Side-chain substitutions in an antibody Fv against a PIN domain protein

The target was a PIN domain-containing protein from Burkholderiales. The site spanned several helices and the neighboring strands and loops, mixing hydrophobic side chains with acidic and basic ones.

Target sequence: MLAGSVDTNVLVRLVAQDDPLQAQAVDRLFARHAKKSEMLLVPVTVVLELELALRSRLNQSKAQVLETLEALLSVVELSFESEDAVEQALMDYAEGGADFGEYLHLALARKGRALPFYTFDRKATRATGAKAF

Starting Fv: VH: QVQLVQSGAEVKKPGASVKVSCKASGYTPRKYNDNWVRQAPGQGLEWMGEILLYGGKIYYDEKFQGRVTMTRDTSISTAYMELSRLRSDDTAVYYCARLVKQNNEIKTYWGQGTTVTVSS VL: DIQMTQSPSFLSASVGDRVTITCRASQSIEIYLAWYQQKPEKAPKRLIYKASFLESGVPSRFSGSGSGTEFTLTISSLQPEDFATYYCQQTEDDSLTFGQGTKLEIK

Folding the sequences together gives this model.
Amino acid sequence: MLAGSVDTNVLVRLVAQDDPLQAQAVDRLFARHAKKSEMLLVPVTVVLELELALRSRLNQSKAQVLETLEALLSVVELSFESEDAVEQALMDYAEGGADFGEYLHLALARKGRALPFYTFDRKATRATGAKAF
Amino acid sequence: QVQLVQSGAEVKKPGASVKVSCKASGYTPRKYNDNWVRQAPGQGLEWMGEILLYGGKIYYDEKFQGRVTMTRDTSISTAYMELSRLRSDDTAVYYCARLVKQNNEIKTYWGQGTTVTVSS
Amino acid sequence: DIQMTQSPSFLSASVGDRVTITCRASQSIEIYLAWYQQKPEKAPKRLIYKASFLESGVPSRFSGSGSGTEFTLTISSLQPEDFATYYCQQTEDDSLTFGQGTKLEIK
């Protein structure tokens, strides 16, 4: 059962733990909902925004971004919008050379039955369903 | 098909410490929340504390603050609870309860329990 | 802490009986109550959460109701495997207080 949703910065606090008071507030919010058998929605746009924040604000490598996003997908308190598309995007990102956002767009296009996904990103066109023009 | 196996029964003297382990067997998701609960003979269940899924943050019930230490080793899917300065009223069965996300639902798995007896 | 009081402490019944166990909270916990079943030398098993939501795999003869301070667990037609001790637990706040238990025995 969804009891709310979270902003990108809530997830950044959880990951970075760089503001002790806010990090504790996030931990308590999550634990409270889990004990009530409630989950919080992570919108797919927040996933995209978070990936950028991990790279640009937290200076994470590709391997670290993959590890962080995979860990968040396992958080019991979080329900990801279009989770299957997010998981597919992570798989493609792990094996490919394009940005995560390209693979997320492709996965959402596939979910929406809107292939091919037209792109100028030559590296992304190696993934099934992405097409140059 | 997750099964949690706890370490064996222990007999301790007052003032000692006990460390109980809880290990998953079979397929185990990499991330989980662990809770520890105890049950004194003829009594109800008593929550002791938890290790949160992300970051490994730990929250103890105030009754146990200062005497309990909870840790985990996620590489072997094992959680630990250590209770120090044991008293006779710490005699109980100690359970781990692991919360796991499966199919966008929260599932709870329980260990079989570990009997700790504190006697002079 | 929120105190949870169950009644009765002991209940004797026969296979096929309808049984009801009650749980009272010392203050409102809204709907945040869980019911557990525990058999001898076994870990507790959650049956119901949020007062009335049945856990996956739990038989439909189990039901829960109530809100605020008064809650009930009902078993509509008792089966041999239902003889156990039943606990309520408030999940409103972090203390996660359990009731003292109700032992359901064969008559």
């Amino acid at each position: 059962m969804l009891a709310g949703s979270v902003d990108t910065n809530v997830l950044v606090r959880l990951v970075a733990q760089d503001d002790p008071l806010q990090a504790q507030a996030v931990d308590r919010l999550f634990a409270r909902h889990a004990k009530k058998s409630e989950m919080l929605l992570v919108p797919v746009t927040v996933v995209l925004e978070l990936e950028l924040a991990l790279r640009s604000r937290l200076n994470q490598s590709k391997a670290q971004v993959l590890e962080t996003l995979e860990a968040l997908l396992s958080v019991v308190e979080l329900s990801f919008e279009s989770e299957d598309a997010v998981e597919q995007a992570l798989m493609d990102y792990a094996e490919g050379g394009a940005d995560f956002g390209e693979y997320l767009h492709l996965a959402l296009a596939r979910k929406g039955r809107a292939l091919p996904f037209y792109t100028f990103d030559r590296k992304a066109t190696r993934a099934t369903g992405a097409k140059a023009f | 098909q997750v099964q949690l196996v706890q370490s064996g029964a222990e007999v301790k003297k007052p003032g000692a410490s006990v460390k109980v382990s809880c290990k998953a067997s079979g397929y185990t998701p990499r991330k989980y929340n662990d809770n520890w609960v105890r049950q004194a003979p003829g009594q109800g269940l008593e929550w002791m504390g938890e290790i949160l899924l992300y970051g490994g943050k730990i929250y103890y019930d105030e009754k146990f603050q200062g005497r309990v230490t909870m840790t985990r080793d996620t590489s072997i899917s094992t959680a630990y609870m250590e209770l120090s300065r044991l008293r006779s009223d710490d005699t109980a069965v100690y359970y781990c309860a692991r919360l796991v996300k499966q199919n966008n639902e929260i599932k709870t798995y329980w260990g079989q329990g570990t009997t700790v007896t504190v006697s002079s | 802490d929120i105190q949870m009081t169950q009644s009765p402490s002991f209940l004797s019944a026969s296979v096929g009986d309808r049984v009801t166990i009650t749980c009272r909270a010392s203050q409102s916990i809204e709907i945040y109550l869980a019911w557990y079943q525990q058999k001898p030398e076994k870990a507790p098993k959650r049956l119901i959460y949020k007062a009335s939501f049945l856990e996956s795999g739990v038989p439909s003869r189990f039901s829960g109701s109530g809100s605020g301070t008064e809650f009930t667990l009902t078993i509509s037609s008792l089966q041999p495997e239902d003889f156990a001790t039943y606990y309520c637990q408030q999940t409103e706040d972090d203390s996660l207080t359990f009731g003292q238990g109700t032992k359901l025995e064969i008559k």

Every structure and binding effect here came from computational prediction, and none was measured. HC and LC mark the antibody's heavy and light chains, each numbered sequentially. Each variant was compared with the parent, meaning the best design up to that point.

The first variant changed LC lysine 50 to histidine in CDR-L2, where the lysine lay against target Glu38 and formed a salt bridge with it. Predicted affinity was lower. The variant could not be placed reliably on the target, but histidine, being shorter and mostly uncharged, was probably a poor partner for the glutamate.

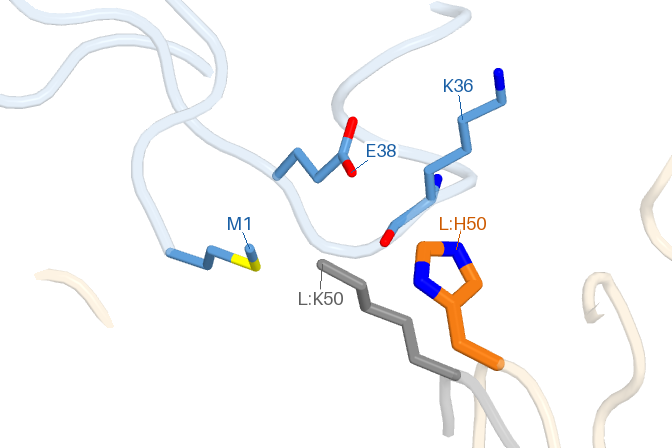
LC lysine 50 to histidine, overlaid on the parent's pose near target Met1, Lys36 and Glu38, with the old side chain gray, the new one orange and target residues blue. Only one of the repeated predictions is pictured each time, with dashes for its possible hydrogen bonds; the text counts only contacts that most of the models share.

In CDR-H3, HC valine 100 to tyrosine enlarged a residue that only grazed target Val76. The score was essentially unchanged, so the parent stayed. Tyrosine also just grazed Val76, suggesting that the extra bulk found little to engage, although HC Trp47 picked up a contact with target Lys35.

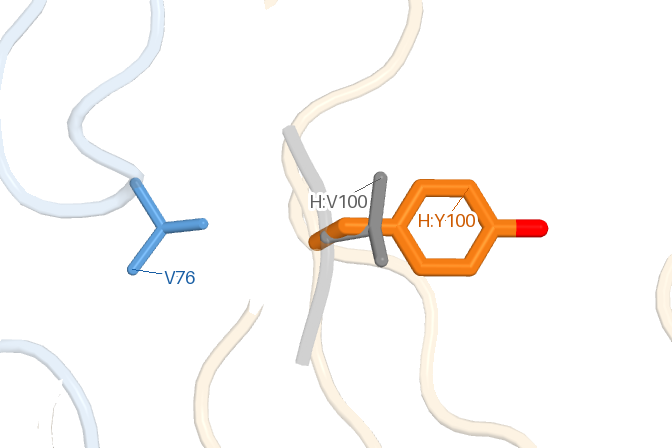
HC valine 100 to tyrosine, beside target Val76.

Further along that loop, HC asparagine 104 to leucine replaced a hydrogen-bond partner of target Ser79. This variant was inferior by the score. Its pose was too uncertain to interpret, though a side chain unable to hydrogen-bond may have been ill suited to this polar spot.

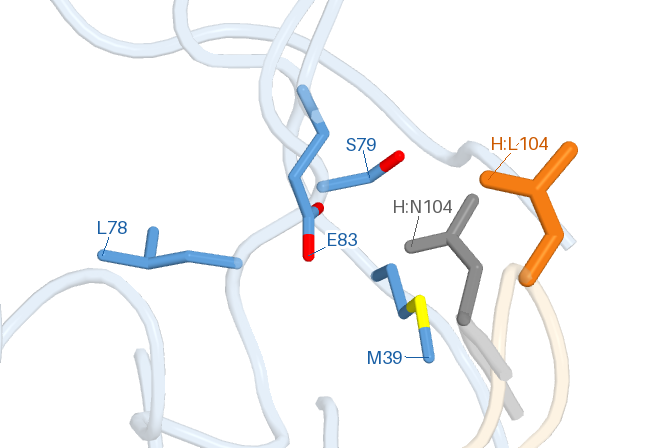
HC asparagine 104 to leucine, with target Met39, Leu78, Ser79 and Glu83.

Next came HC lysine 57 to isoleucine in CDR-H2. The lysine hydrogen-bonded to target Gln17 and rested against Asp27. Predicted affinity hardly moved, and the substitution was not kept. Isoleucine retained the Asp27 contact without the hydrogen bond, while packing elsewhere showed both gains and losses. The bond to Gln17 therefore seemed dispensable.

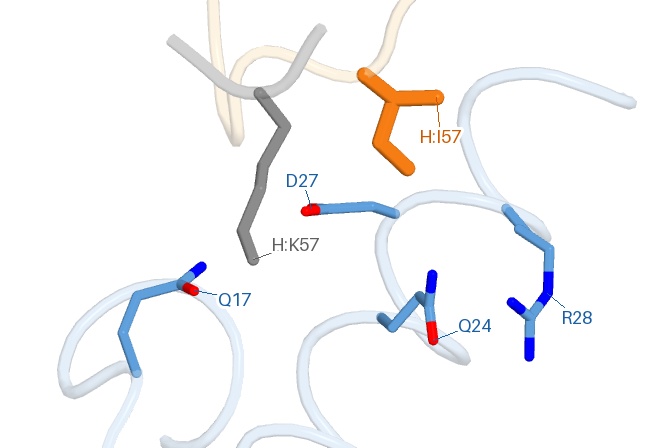
HC lysine 57 to isoleucine, near target Gln17, Asp27 and Arg28.

LC aspartate 94 to glutamine neutralized a CDR-L3 residue that formed a salt bridge with target Lys35. The result was lower predicted affinity. No dependable pose emerged, so loss of the charge pair was a plausible but unconfirmed cause.

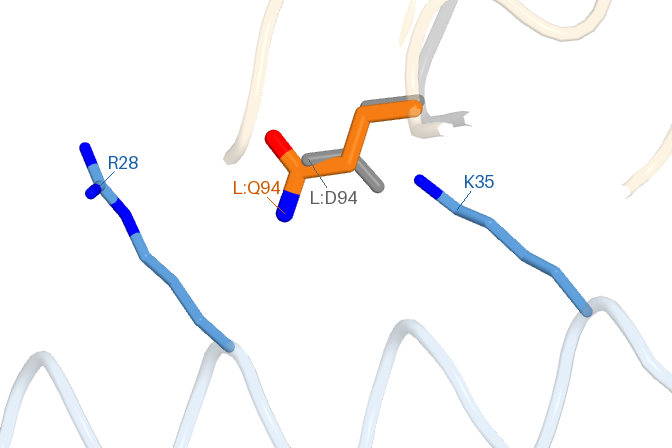
LC aspartate 94 to glutamine, with target Arg28 and Lys35.

HC tyrosine 54 to phenylalanine removed the hydroxyl from a CDR-H2 ring that sat on target Leu14, Val15, Ala71, Leu72 and Val75. By the score, it was inferior to the parent. The binding geometry was uncertain, and the tyrosine's hydrophobic contacts did not explain why its hydroxyl should matter.

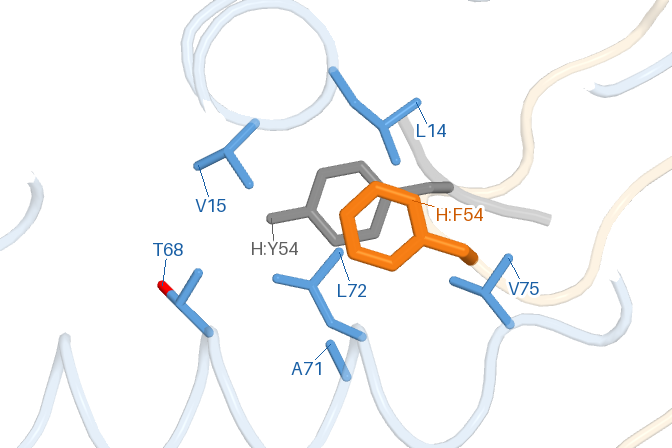
HC tyrosine 54 to phenylalanine, among target Leu14, Val15, Ala71, Leu72 and Val75.

Another CDR-H3 variant changed HC lysine 101 to glutamine. The lysine touched target Met39 and Val76, hydrogen-bonded to the backbone of Leu73 and Leu78, and paired with Glu83. Predicted affinity was higher, and this became the parent. Glutamine kept the Met39 contact and bonded to the backbone of Val76 and Leu78, while HC Lys31 took over Glu83 and also reached the Leu78 backbone. An amide can both donate and accept hydrogen bonds, which probably suited this stretch of backbone. The rearrangement apparently outweighed the losses, including the bond from HC Asn104 to target Ser79.

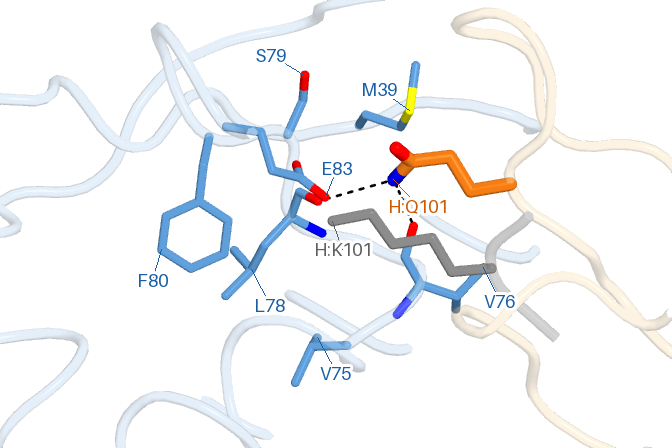
HC lysine 101 to glutamine, with target Met39, Val76, Leu78 and Glu83.

On that background came HC lysine 31 to leucine in CDR-H1. Besides its links to target Glu83 and Leu78, the lysine ran along Leu73, Ser74, Val75 and Val76. The substitution lowered predicted affinity. Leucine touched only target Ala71 and Ser74, and the likely cost was the missing charged tip, which had supplied both the salt bridge and the backbone bond.

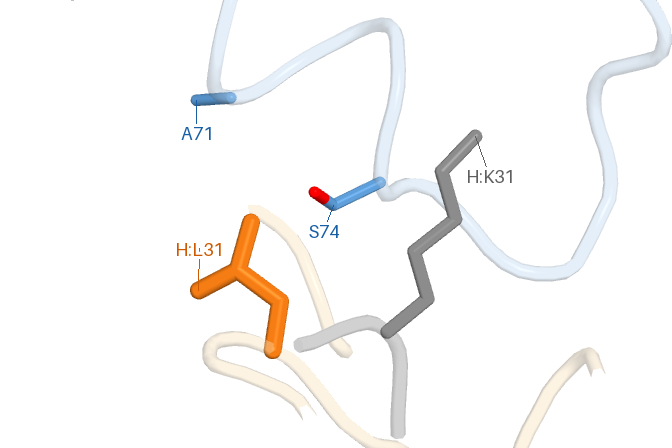
HC lysine 31 to leucine, with the parent overlaid on the variant's pose near target Ala71 and Ser74.

HC tyrosine 32 to valine shrank the adjacent residue, which made only glancing contact with target Ser74 and Val76. The variant scored as inferior. Valine made the same faint contacts, but among several shifts elsewhere, HC Glu50 lost its salt bridge to target Lys35 and LC Tyr49 left target Ser37. The ring may have helped hold the surrounding loops in position.

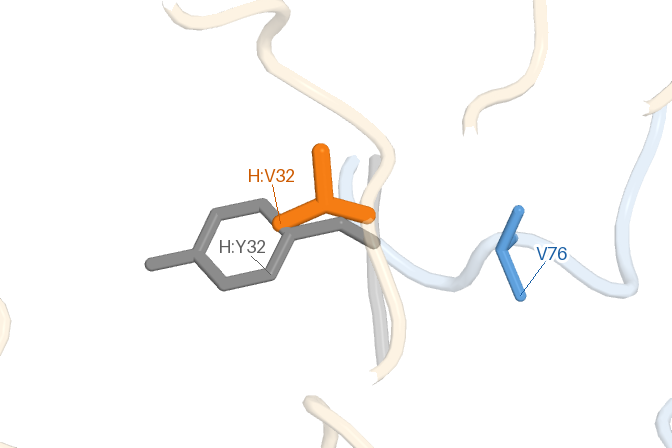
HC tyrosine 32 to valine, beside target Val76.

HC leucine 52 to isoleucine moved the branch point of a CDR-H2 side chain that, in this parent, merely brushed target Glu77. The two designs were comparable by the score, and leucine stayed. Isoleucine brushed Glu77 too, so this marginal contact seemed indifferent to the choice of isomer.

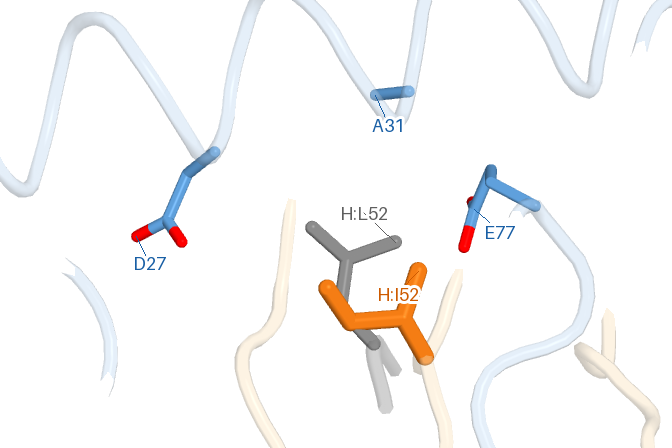
HC leucine 52 to isoleucine, with target Asp27, Ala31 and Glu77.

HC leucine 53 to asparagine put a polar group at a position that by then had no consistent target contact. This variant was superior by the score and became the parent. Asparagine made only light contact with target Ser74, and HC Tyr59 lost its packing against target Asp27, so the contacts did not explain the gain. An effect on loop shape or solvation was possible.

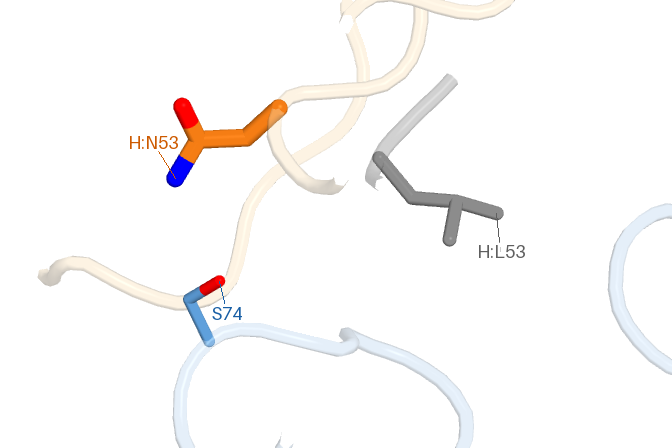
HC leucine 53 to asparagine, with the parent overlaid on the variant's pose near target Ser74.

Back in CDR-H3, HC isoleucine 106 to glutamine replaced a residue nestled against target Ser37 and Met39. Predicted affinity was far lower. Glutamine still touched Ser37 and even hydrogen-bonded to it, but the Met39 contact disappeared, as did the bridge from HC Glu50 to target Lys35. The added hydrogen bond apparently could not make up for hydrophobic packing against the methionine.

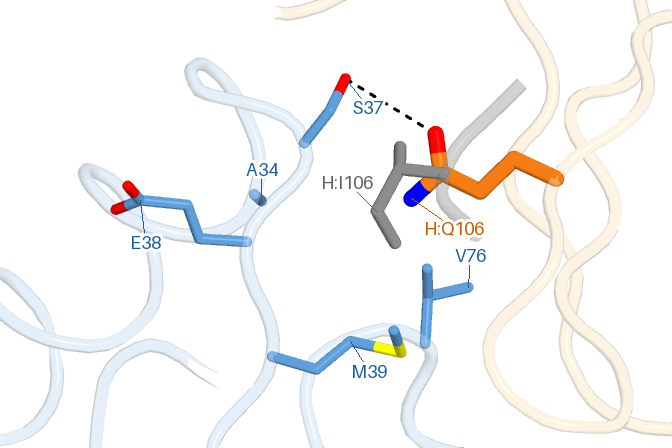
HC isoleucine 106 to glutamine, among target Ala34, Ser37, Met39 and Val76.

LC lysine 50 to arginine revisited the salt-bridge partner of target Glu38. Predicted affinity stayed about level, and lysine was retained. Arginine preserved the bridge and added a contact with target Met1. Together with the histidine result, this suggested that a long, positively charged side chain mattered more than its exact identity.

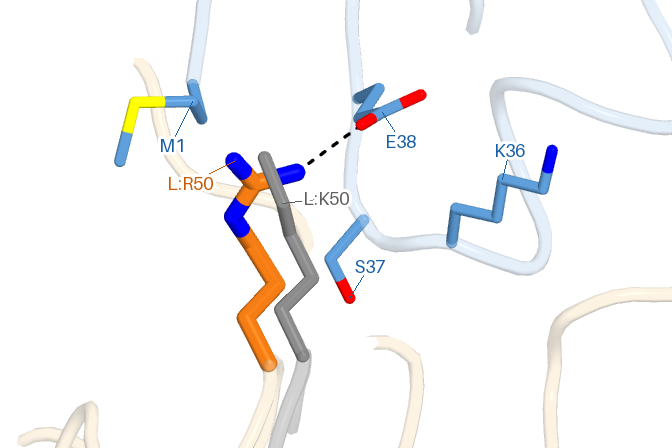
LC lysine 50 to arginine, near target Met1, Lys36, Ser37 and Glu38.

HC glycine 55 to arginine added a side chain at a CDR-H2 position with no persistent target contact. Predicted affinity was much higher, making this the new parent. Arginine formed a salt bridge with target Glu67 and lay against Ala71, while HC Ile106 regained target Val76. Its length and charge probably let it extend the interface along the helix to a previously unused acidic residue.

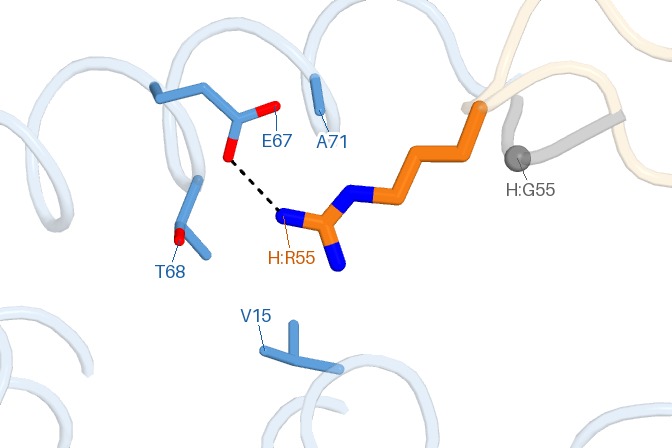
HC glycine 55 to arginine, with target Val15, Glu67, Thr68 and Ala71.

HC arginine 55 to tryptophan then exchanged that partner of target Glu67 and Ala71 for a large aromatic residue. It proved inferior by the score. Tryptophan covered target Leu14, Val15 and Ala71, but the salt bridge was gone and HC Tyr54 lost target Leu72. The extra packing, even with new hydrogen bonds elsewhere, seemed worth less than the charge pair.

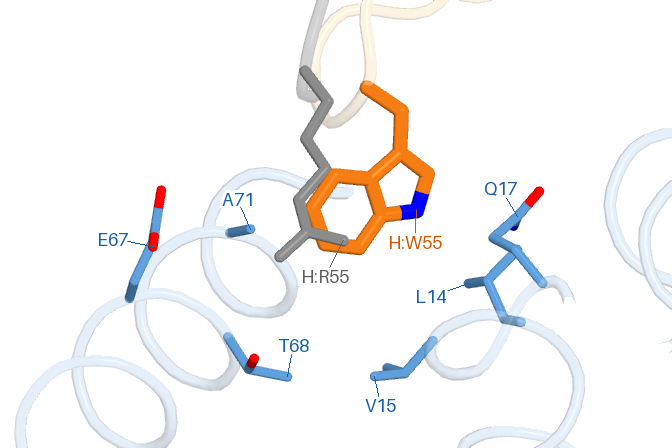
HC arginine 55 to tryptophan, near target Leu14, Val15, Glu67 and Ala71.

HC arginine 55 to leucine put a smaller aliphatic group in place of the same link to target Glu67 and Ala71. Here predicted affinity was much lower than the parent's. Leucine touched only target Leu14, and although some HC contacts formed elsewhere, LC Glu92 lost its salt bridge to target Lys36. Giving up both Glu67 and Ala71 may explain why the penalty exceeded tryptophan's.

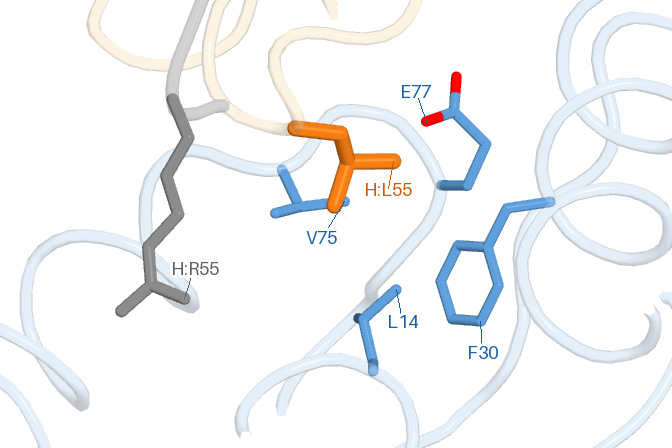
HC arginine 55 to leucine, with the parent overlaid on the variant's pose near target Leu14, Phe30, Val75 and Glu77.

The best design overall carried three HC substitutions: leucine 53 to asparagine, glycine 55 to arginine and lysine 101 to glutamine. Its predicted affinity was far higher than that of the starting Fv, and its interface was modelled with confidence.

Best design: VH: QVQLVQSGAEVKKPGASVKVSCKASGYTPRKYNDNWVRQAPGQGLEWMGEILNYRGKIYYDEKFQGRVTMTRDTSISTAYMELSRLRSDDTAVYYCARLVQQNNEIKTYWGQGTTVTVSS VL: DIQMTQSPSFLSASVGDRVTITCRASQSIEIYLAWYQQKPEKAPKRLIYKASFLESGVPSRFSGSGSGTEFTLTISSLQPEDFATYYCQQTEDDSLTFGQGTKLEIK

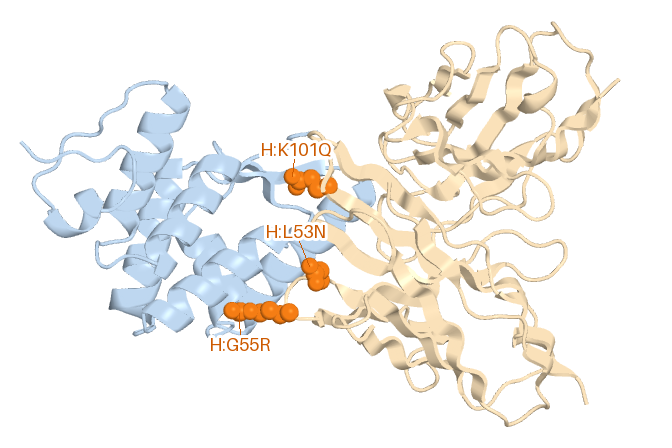
The whole final complex, with the target pale blue, the binder pale orange and side chains that differ from the start as orange spheres.

Overall, the predictions favored a binder that matched the target's charges around a few hydrophobic contacts. Long, basic side chains suited HC 55, HC 31 and LC 50, facing target Glu67, Glu83 and Glu38, respectively. Acidic HC Glu50 and LC Glu92 met target Lys35 and Lys36, and aspartate was preferred to glutamine at LC 94. For packing, the predictions favored tyrosine at HC 54, against target Leu14, Ala71, Leu72 and Val75, and hydrophobic isoleucine at HC 106, against target Met39 and Val76. An amide was preferred at HC 101, where it bonded to the target backbone, and also at HC 53 and HC 104, for less certain reasons.

HC 52, HC 57 and HC 100 tolerated the substitutions tried without benefiting. The changes to avoid, by these predictions, were trading the salt bridges at HC 31 or HC 55 for hydrophobic contact, making HC 106 polar, and trimming the tyrosines at HC 32 or HC 54, even where the part removed seemed to do little at the interface.